The target is a nuclear transport factor 2 family protein from Mucilaginibacter.

Target sequence: MKDQIIETLTALFKGADERDWAKVKNTLAENVELDYSSMTGNPASLVSSENIITAWRGFLPGFDKTQHQLTDFYVMQNGSAAHVHYYGKADHFISDELWIVEGTYDTELIETDGKWIITKHKLNLIKQDGNMDLPAQAVARVSEQRN

Starting binder, a minibinder: SKEEFLRELDESFDRLLERHRREGGSASQLSSAAAMSFIQVIAEHDITEEDVRELAKAFPKMSAKRAEKLAREQQ

A model of the two together, with the target as the first chain:
């Protein structure tokens, strides 16, 4: 049961790193409360899984490679609901340039039909390192791609 | 709509600029935050991938406007 919860979280980030959007979508509820306010300053909002994928497809492929490392999972399960606090380090590469984001996550999941799916996803930014212009470059690179 | 997207993005960049002024953030940190805000605003709107590519062309000018303003203030 807890293994399935951690597997859903792992699949989300591995799907993103592999650009496997079906894998990403399978981890998400139809609507998800997304909270990246610690980085963006924008309040949390409820968004569709389709819109999350559209947004990530417009960004992540602009990096030559991304790699998320997740550790220190603390699972708080209550019946068919779970809250997980965990640590993540994201490495983003364009050629020899690197942008690193480190933080913790607070992700909430529900169990539906024997499957754990994400309903809330919050980044708690700890630090950034490397080339801070790299995410802007990634956006530009995707905007220049055909199709 | 694209008009609503650009208005919300513009407001978001103004909030980022004010936050960085208050907290002493660098123009470099503003750049990464602005890119992530762009991605978040995309997720909040029903727009196509083609529209995202088109809107991404406006993003650098909007972001640079705030970065230049912050840099001048820090001189």
């Amino acid at each position: 049961m807890k293994d399935q919860i951690i597997e859903t979280l792992t699949a989300l980030f591995k799907g993103a790193d592999e650009r496997d959007w079906a894998k990403v979508k399978n981890t998400l509820a139809e609507n998800v409360e997304l909270d990246y306010s610690s980085m963006t300053g924008n309040p949390a909002s409820l968004v569709s899984s389709e819109n999350i994928i559209t947004a990530w497809r417009g960004f992540l492929p602009g990096f030559d490679k991304t790699q998320h490392q997740l550790t220190d999972f603390y699972v708080m399960q209550n019946g068919s609901a779970a809250h997980v606090h965990y640590y993540g380090k994201a490495d983003h590469f364009i050629s020899d340039e690197l942008w690193i984001v480190e933080g913790t996550y607070d992700t909430e999941l529900i169990e539906t039909d024997g499957k754990w799916i994400i309903t809330k996803h919050k980044l708690n930014l700890i630090k950034q390192d490397g080339n801070m212009d790299l995410p802007a470059q990634a956006v530009a690179r995707v905007s220049e791609q055909r199709n | 709509s694209k008009e609503e997207f650009l208005r919300e993005l513009d407001e978001s960049f103004d909030r980022l600029l004010e936050r960085h002024r208050r907290e002493g953030g660098s123009a470099s940190q503003l750049s990464s935050a602005a890119a992530m805000s762009f991605i978040q605003v995309i997720a909040e709107h029903d727009i196509t991938e083609e529209d995202v590519r088109e809107l991404a062309k406006a993003f650098p000018k909007m972001s640079a406007k705030r970065a230049e303003k912050l840099a001048r203030e820090q001189q």

All structures and binding outcomes described here are computed, not measured.

## Trial 1: A33R+I47F

With A33R+I47F, the binder is predicted to bind more strongly than the starting design. In the binder's second helix, A33 only grazes target M39 and T40, whereas R33 packs against M39 and hydrogen-bonds to the backbone of target S38 and M39. Loop position 47 stays marginal to target T54. The arginine, with its long reach and several hydrogen-bond donors, is the likelier contributor, although it is not tested alone. This variant becomes the working design.

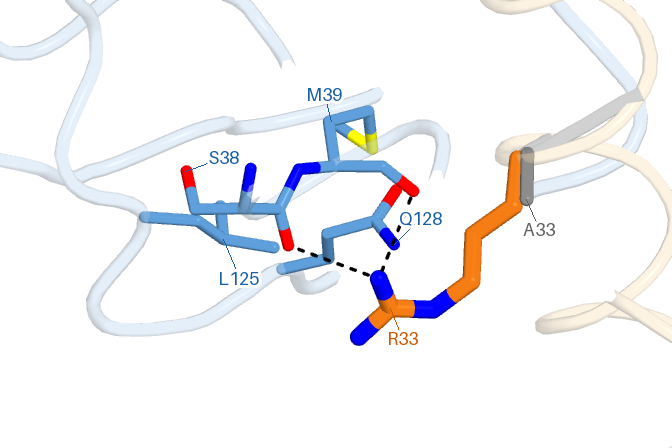
A33R is shown with target S38, M39, L125 and Q128, with the old side chain gray, the new one orange and target residues blue. These views use one predicted model apiece and draw its polar contacts as dashes; the text goes by what most predictions agree on, which may be fewer bonds.

## Trial 2: M36L+I42Y

M36L+I42Y is strongly unfavorable for predicted binding and is discarded. Binder M36, in the second helix, packs against target Y36, M39, F59 and W99; leucine loses Y36. Binder position 42 touches target A55 with either side chain. Flexible methionine may fill this largely aromatic pocket better than branched leucine, or tyrosine may be too bulky at 42.

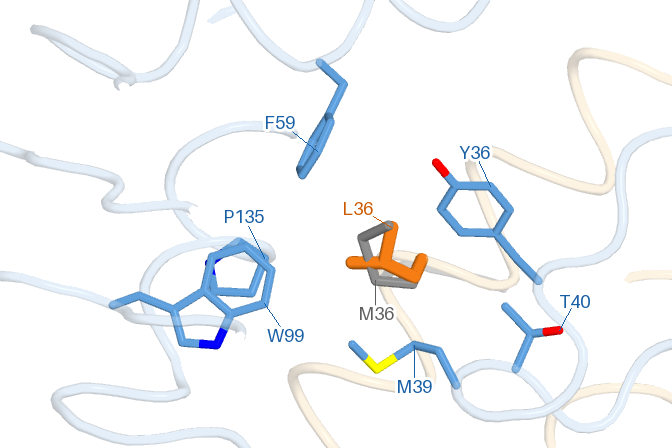
M36L is shown with target Y36, M39, F59 and W99.

## Trial 3: Q29A+I42V

As a variant of the working design, Q29A+I42V is predicted to be about equally effective and is not kept. Alanine at binder position 29 gives up packing on target M132, while V42 still reaches target A55. Neither position appears to need the larger side chain.

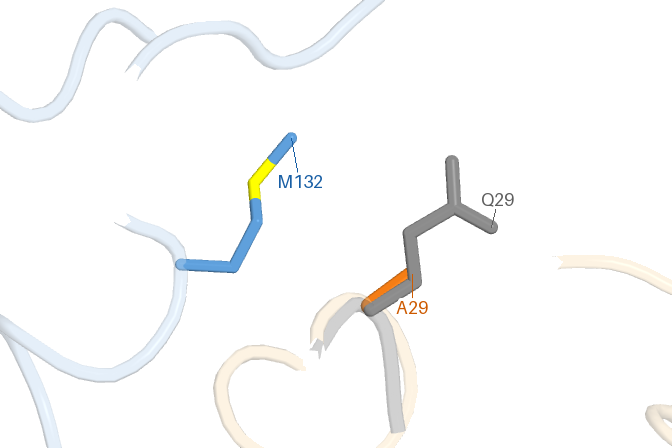
Q29A is shown with target M132.

## Trial 4: S32A+H45Y

Given S32A+H45Y, expected binding is essentially unaltered, and the working design stands. Binder A32 still packs on target W99 and M132 but loses the serine's hydrogen bonds to Q128 and the M132 backbone. Binder S31 also loses its bond to target D133, so these polar contacts seem dispensable. Binder loop residue 45 bonds to target N51 through its backbone, which tyrosine does as readily as histidine.

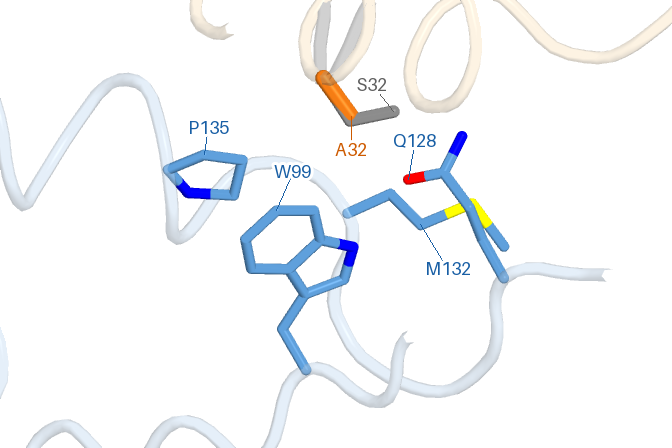
S32A is shown with target W99, Q128, M132 and P135.

## Trial 5: D46E+F47R

If D46E+F47R is made, binding is likely to be poorer, so the pair is dropped. In the binder loop, D46 hydrogen-bonds to target N51, but glutamate, one carbon longer, does not. R47 is as peripheral as F47, and binder I39 loses its packing on target A55. The missing hydrogen bond is one plausible cause.

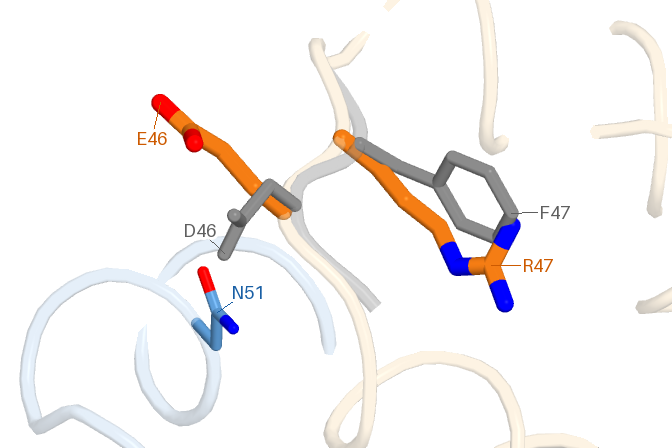
D46E+F47R is shown with target N51.

## Trial 6: S32N+D46E

The S32N+D46E binder is predicted to bind more weakly than the working design and is set aside. Binder N32 hydrogen-bonds to target Q128 and M132 but no longer packs on W99, and neighboring R33 loses its contacts with target S38 and M39. Binder E46 again fails to bond to target N51. Its presence in both weaker variants casts suspicion on glutamate, though asparagine may also crowd its site.

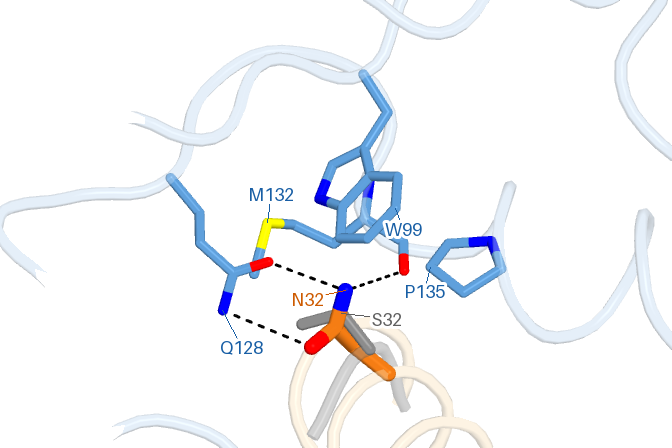
S32N is shown with target W99, Q128, M132 and P135.

## Trial 7: S28K+D46T

S28K+D46T has no clear effect on predicted binding and is not adopted. Binder K28, in the second helix, adds packing on target M132. Binder T46 preserves the hydrogen bond to target N51, suggesting that position 46 needs a short polar side chain rather than a negative charge.

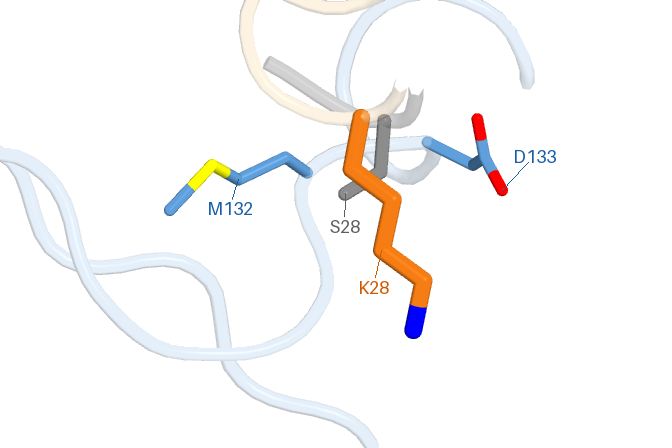
S28K is shown with target M132 and D133.

## Trial 8: S28Y+V52Y

S28Y+V52Y is predicted to be a weaker binder than the working design and is discarded. Binder Y28 packs on target M132 and bonds to the G130 backbone. In the binder's third helix, Y52 turns a marginal position into one that packs on target A55 and G58 and bonds to the G58 backbone. However, binder I39 loses A55, so the ring may intrude on existing packing. The added contacts bring no net benefit.

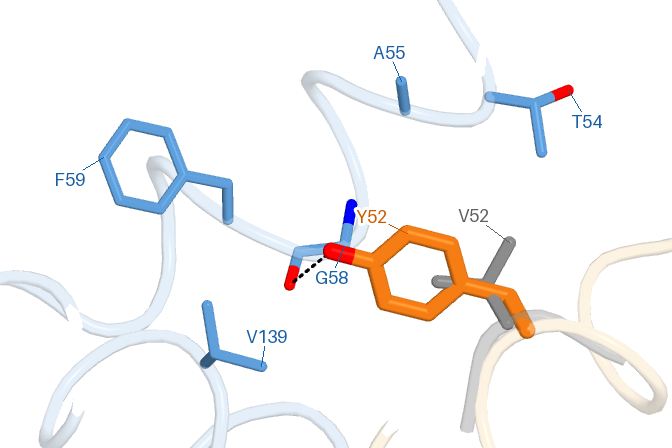
V52Y is shown with target T54, A55, G58 and F59.

## Trial 9: E44M+E49D

With E44M+E49D, the model expects little difference in binding, and neither change is kept. In the binder's second helix, M44 still packs on target S45 but loses the glutamate's hydrogen bond to it and the contact with V47. In the third helix, D49 gives up packing on target R57 but retains the salt bridge, so either acid appears adequate.

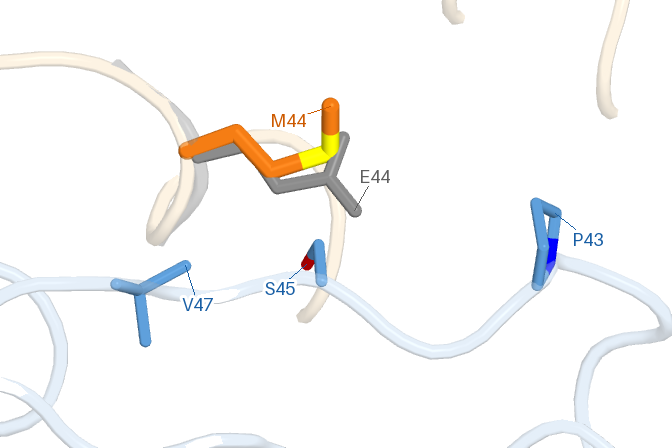
E44M is shown with target P43, S45 and V47.

## Trial 10: L17R+P60L

If L17R+P60L is made, binding is likely to be better. Binder P60, in the third helix, has no stable target contact, whereas L60 packs on A136 and A140, whose small side chains leave room on the target helix for a larger nonpolar group. Binder K57 gains contact with target S143, while binder A35 and F59 lose A136. Position 17, in the first helix, makes no stable contact either way. Leucine packing, perhaps with the removal of a helix-distorting proline, is the likelier explanation, but an indirect effect of R17 cannot be excluded. Both changes enter the working design.

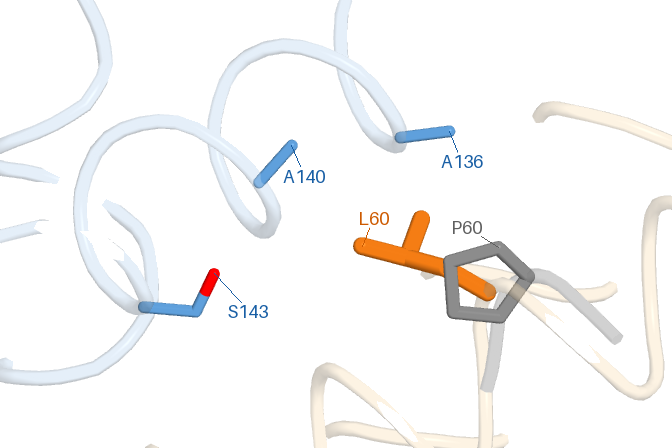
P60L is shown with target A136, A140 and S143.

## Trial 11: S32G+F59Y

The S32G+F59Y binder is predicted to bind about as strongly as the working design, which is retained. Binder G32 keeps only the backbone hydrogen bond to target M132, while binder Q29 and S31 form new bonds to target Q128 and M132, respectively, which may compensate. Binder Y59 packs on target V139 as phenylalanine does.

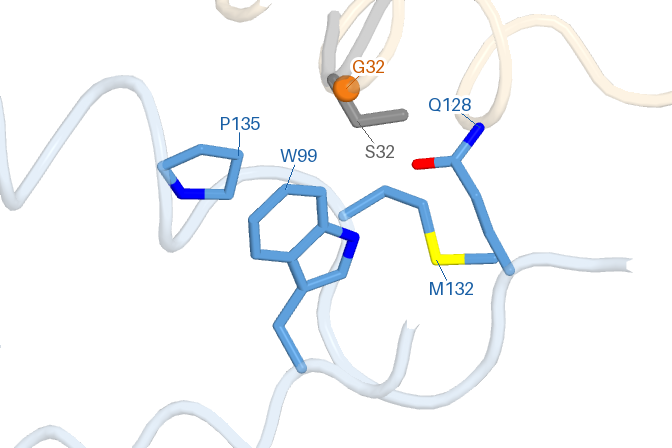
S32G is shown with target W99, Q128, M132 and P135.

## Trial 12: V41L+A56G

V41L+A56G is roughly neutral for predicted binding and is not carried forward. Before and after, binder position 41 only brushes target N42, and position 56 only brushes target V139 and S143. Both lie at the margin of the interface, which probably explains the tolerance.

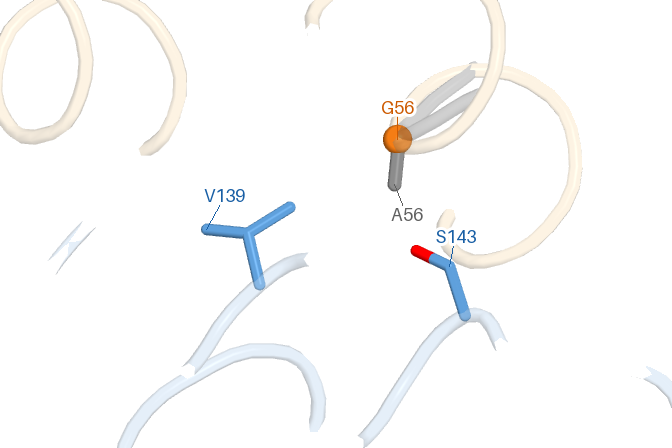
A56G is shown with target V139 and S143.

## Trial 13: S31T+S32P

As a variant of the working design, S31T+S32P is a weaker predicted binder and is dropped. Binder T31 loses the hydrogen bond and packing with target D133. Binder P32 packs on target W99, Q128 and M132 but forms no hydrogen bonds. Similar bonds are lost harmlessly in trial 4, so the cost may instead come from rigid proline and branched threonine straining this part of the helix.

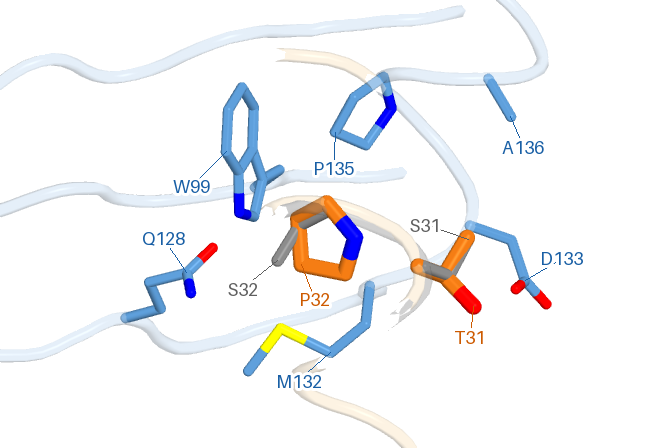
S31T+S32P is shown with target W99, Q128, M132 and D133.

## Trial 14: I39V+H45Y

Given I39V+H45Y, the model would expect much the same binding, and the working design stays. In the binder's second helix, V39 still packs on target A55 and F59, so the smaller nonpolar side chain appears sufficient. Binder Y45 again preserves the backbone bond to target N51.

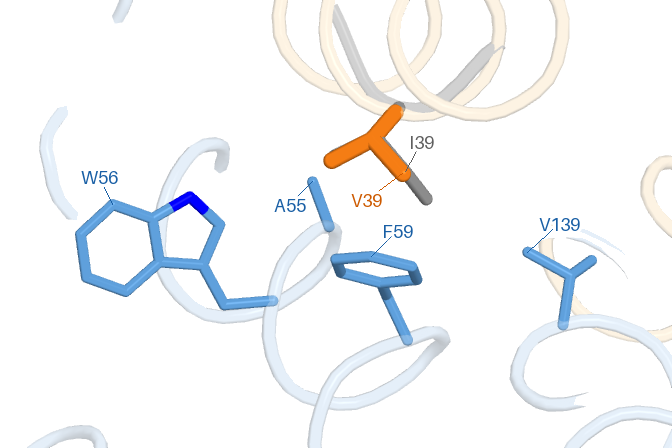
I39V is shown with target A55, W56 and F59.

## Trial 15: S32A+E49D

If S32A+E49D is made, binding is likely to be comparable, and the pair is not kept. Binder A32 holds its packing on target W99 and M132 without the hydrogen bonds, and binder D49 keeps the salt bridge to target R57. This agrees with trials 4 and 9, where each change has a different partner.

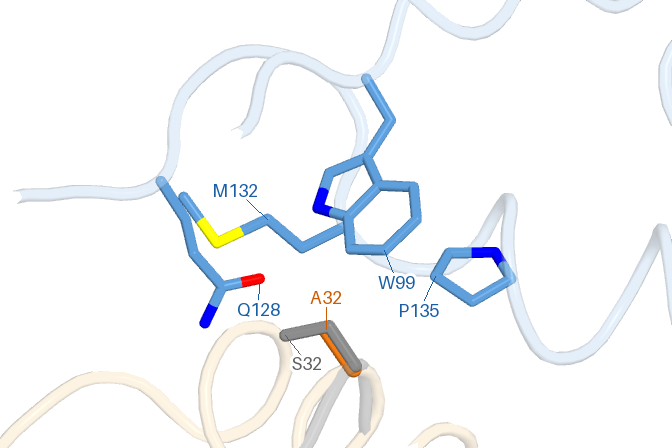
S32A is shown with target W99, Q128, M132 and P135.

## Trial 16: A35D+L60S

The A35D+L60S binder is predicted to bind far more weakly than the working design and is discarded. Binder S60 loses the leucine's packing on target A136 and A140. In the second helix, D35 keeps the alanine's contact with target P135 and adds packing and a hydrogen bond to the backbone of A136, but it places a charge against a nonpolar surface. Binder S31 and S32 each lose a hydrogen bond, and binder M36 loses target Y36. Lost packing and the cost of stripping water from aspartate may both contribute.

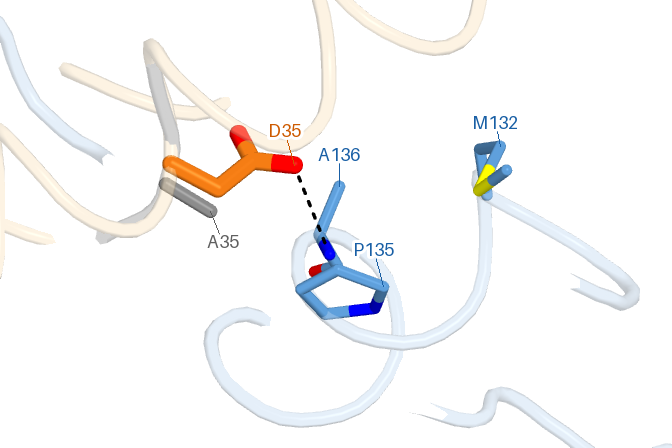
A35D is shown with target M132, P135 and A136.

## Final design

The best design carries L17R+A33R+I47F+P60L, from trials 1 and 10. It is predicted to bind far better than the starting binder, and its interface is modelled with confidence.

Final sequence: SKEEFLRELDESFDRLRERHRREGGSASQLSSRAAMSFIQVIAEHDFTEEDVRELAKAFLKMSAKRAEKLAREQQ

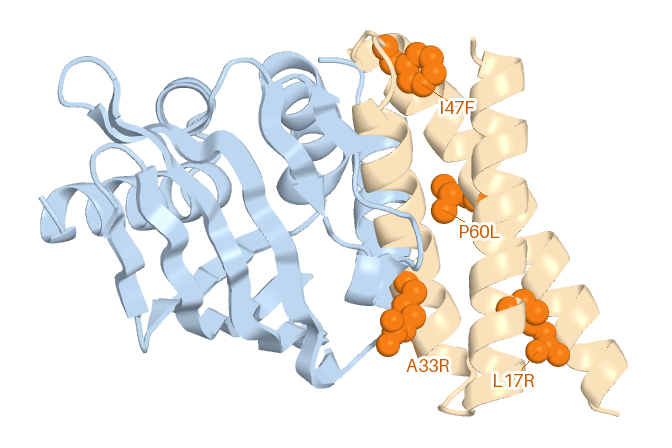
The final complex is shown with the target pale blue, the binder pale orange and the side chains that differ from the start as orange spheres.

## What the target favors

The predictions favor a nonpolar core along the binder's second helix: methionine at 36 against target Y36, M39, F59 and W99, alanine at 35 against P135, and isoleucine or valine at 39 and 42 against A55. They also favor arginine at binder position 33, reaching the backbone of target S38 and M39, and leucine at 60, covering target A136 and A140. Binder position 32 suits serine, alanine or glycine, 46 suits a short hydrogen-bonding partner for target N51, and 49 accepts either acid opposite target R57. Binder S12, R15, S37 and Q40 form untested polar contacts around target T40 and N42.

Because changes are made in pairs, individual liabilities are inferred. The predictions argue most strongly against M36L+I42Y and A35D+L60S, both of which alter nonpolar contacts. They also disfavor designs with glutamate at binder position 46, asparagine or proline at 32, or tyrosines at 28 and 52, where extra contacts come with the loss of existing packing.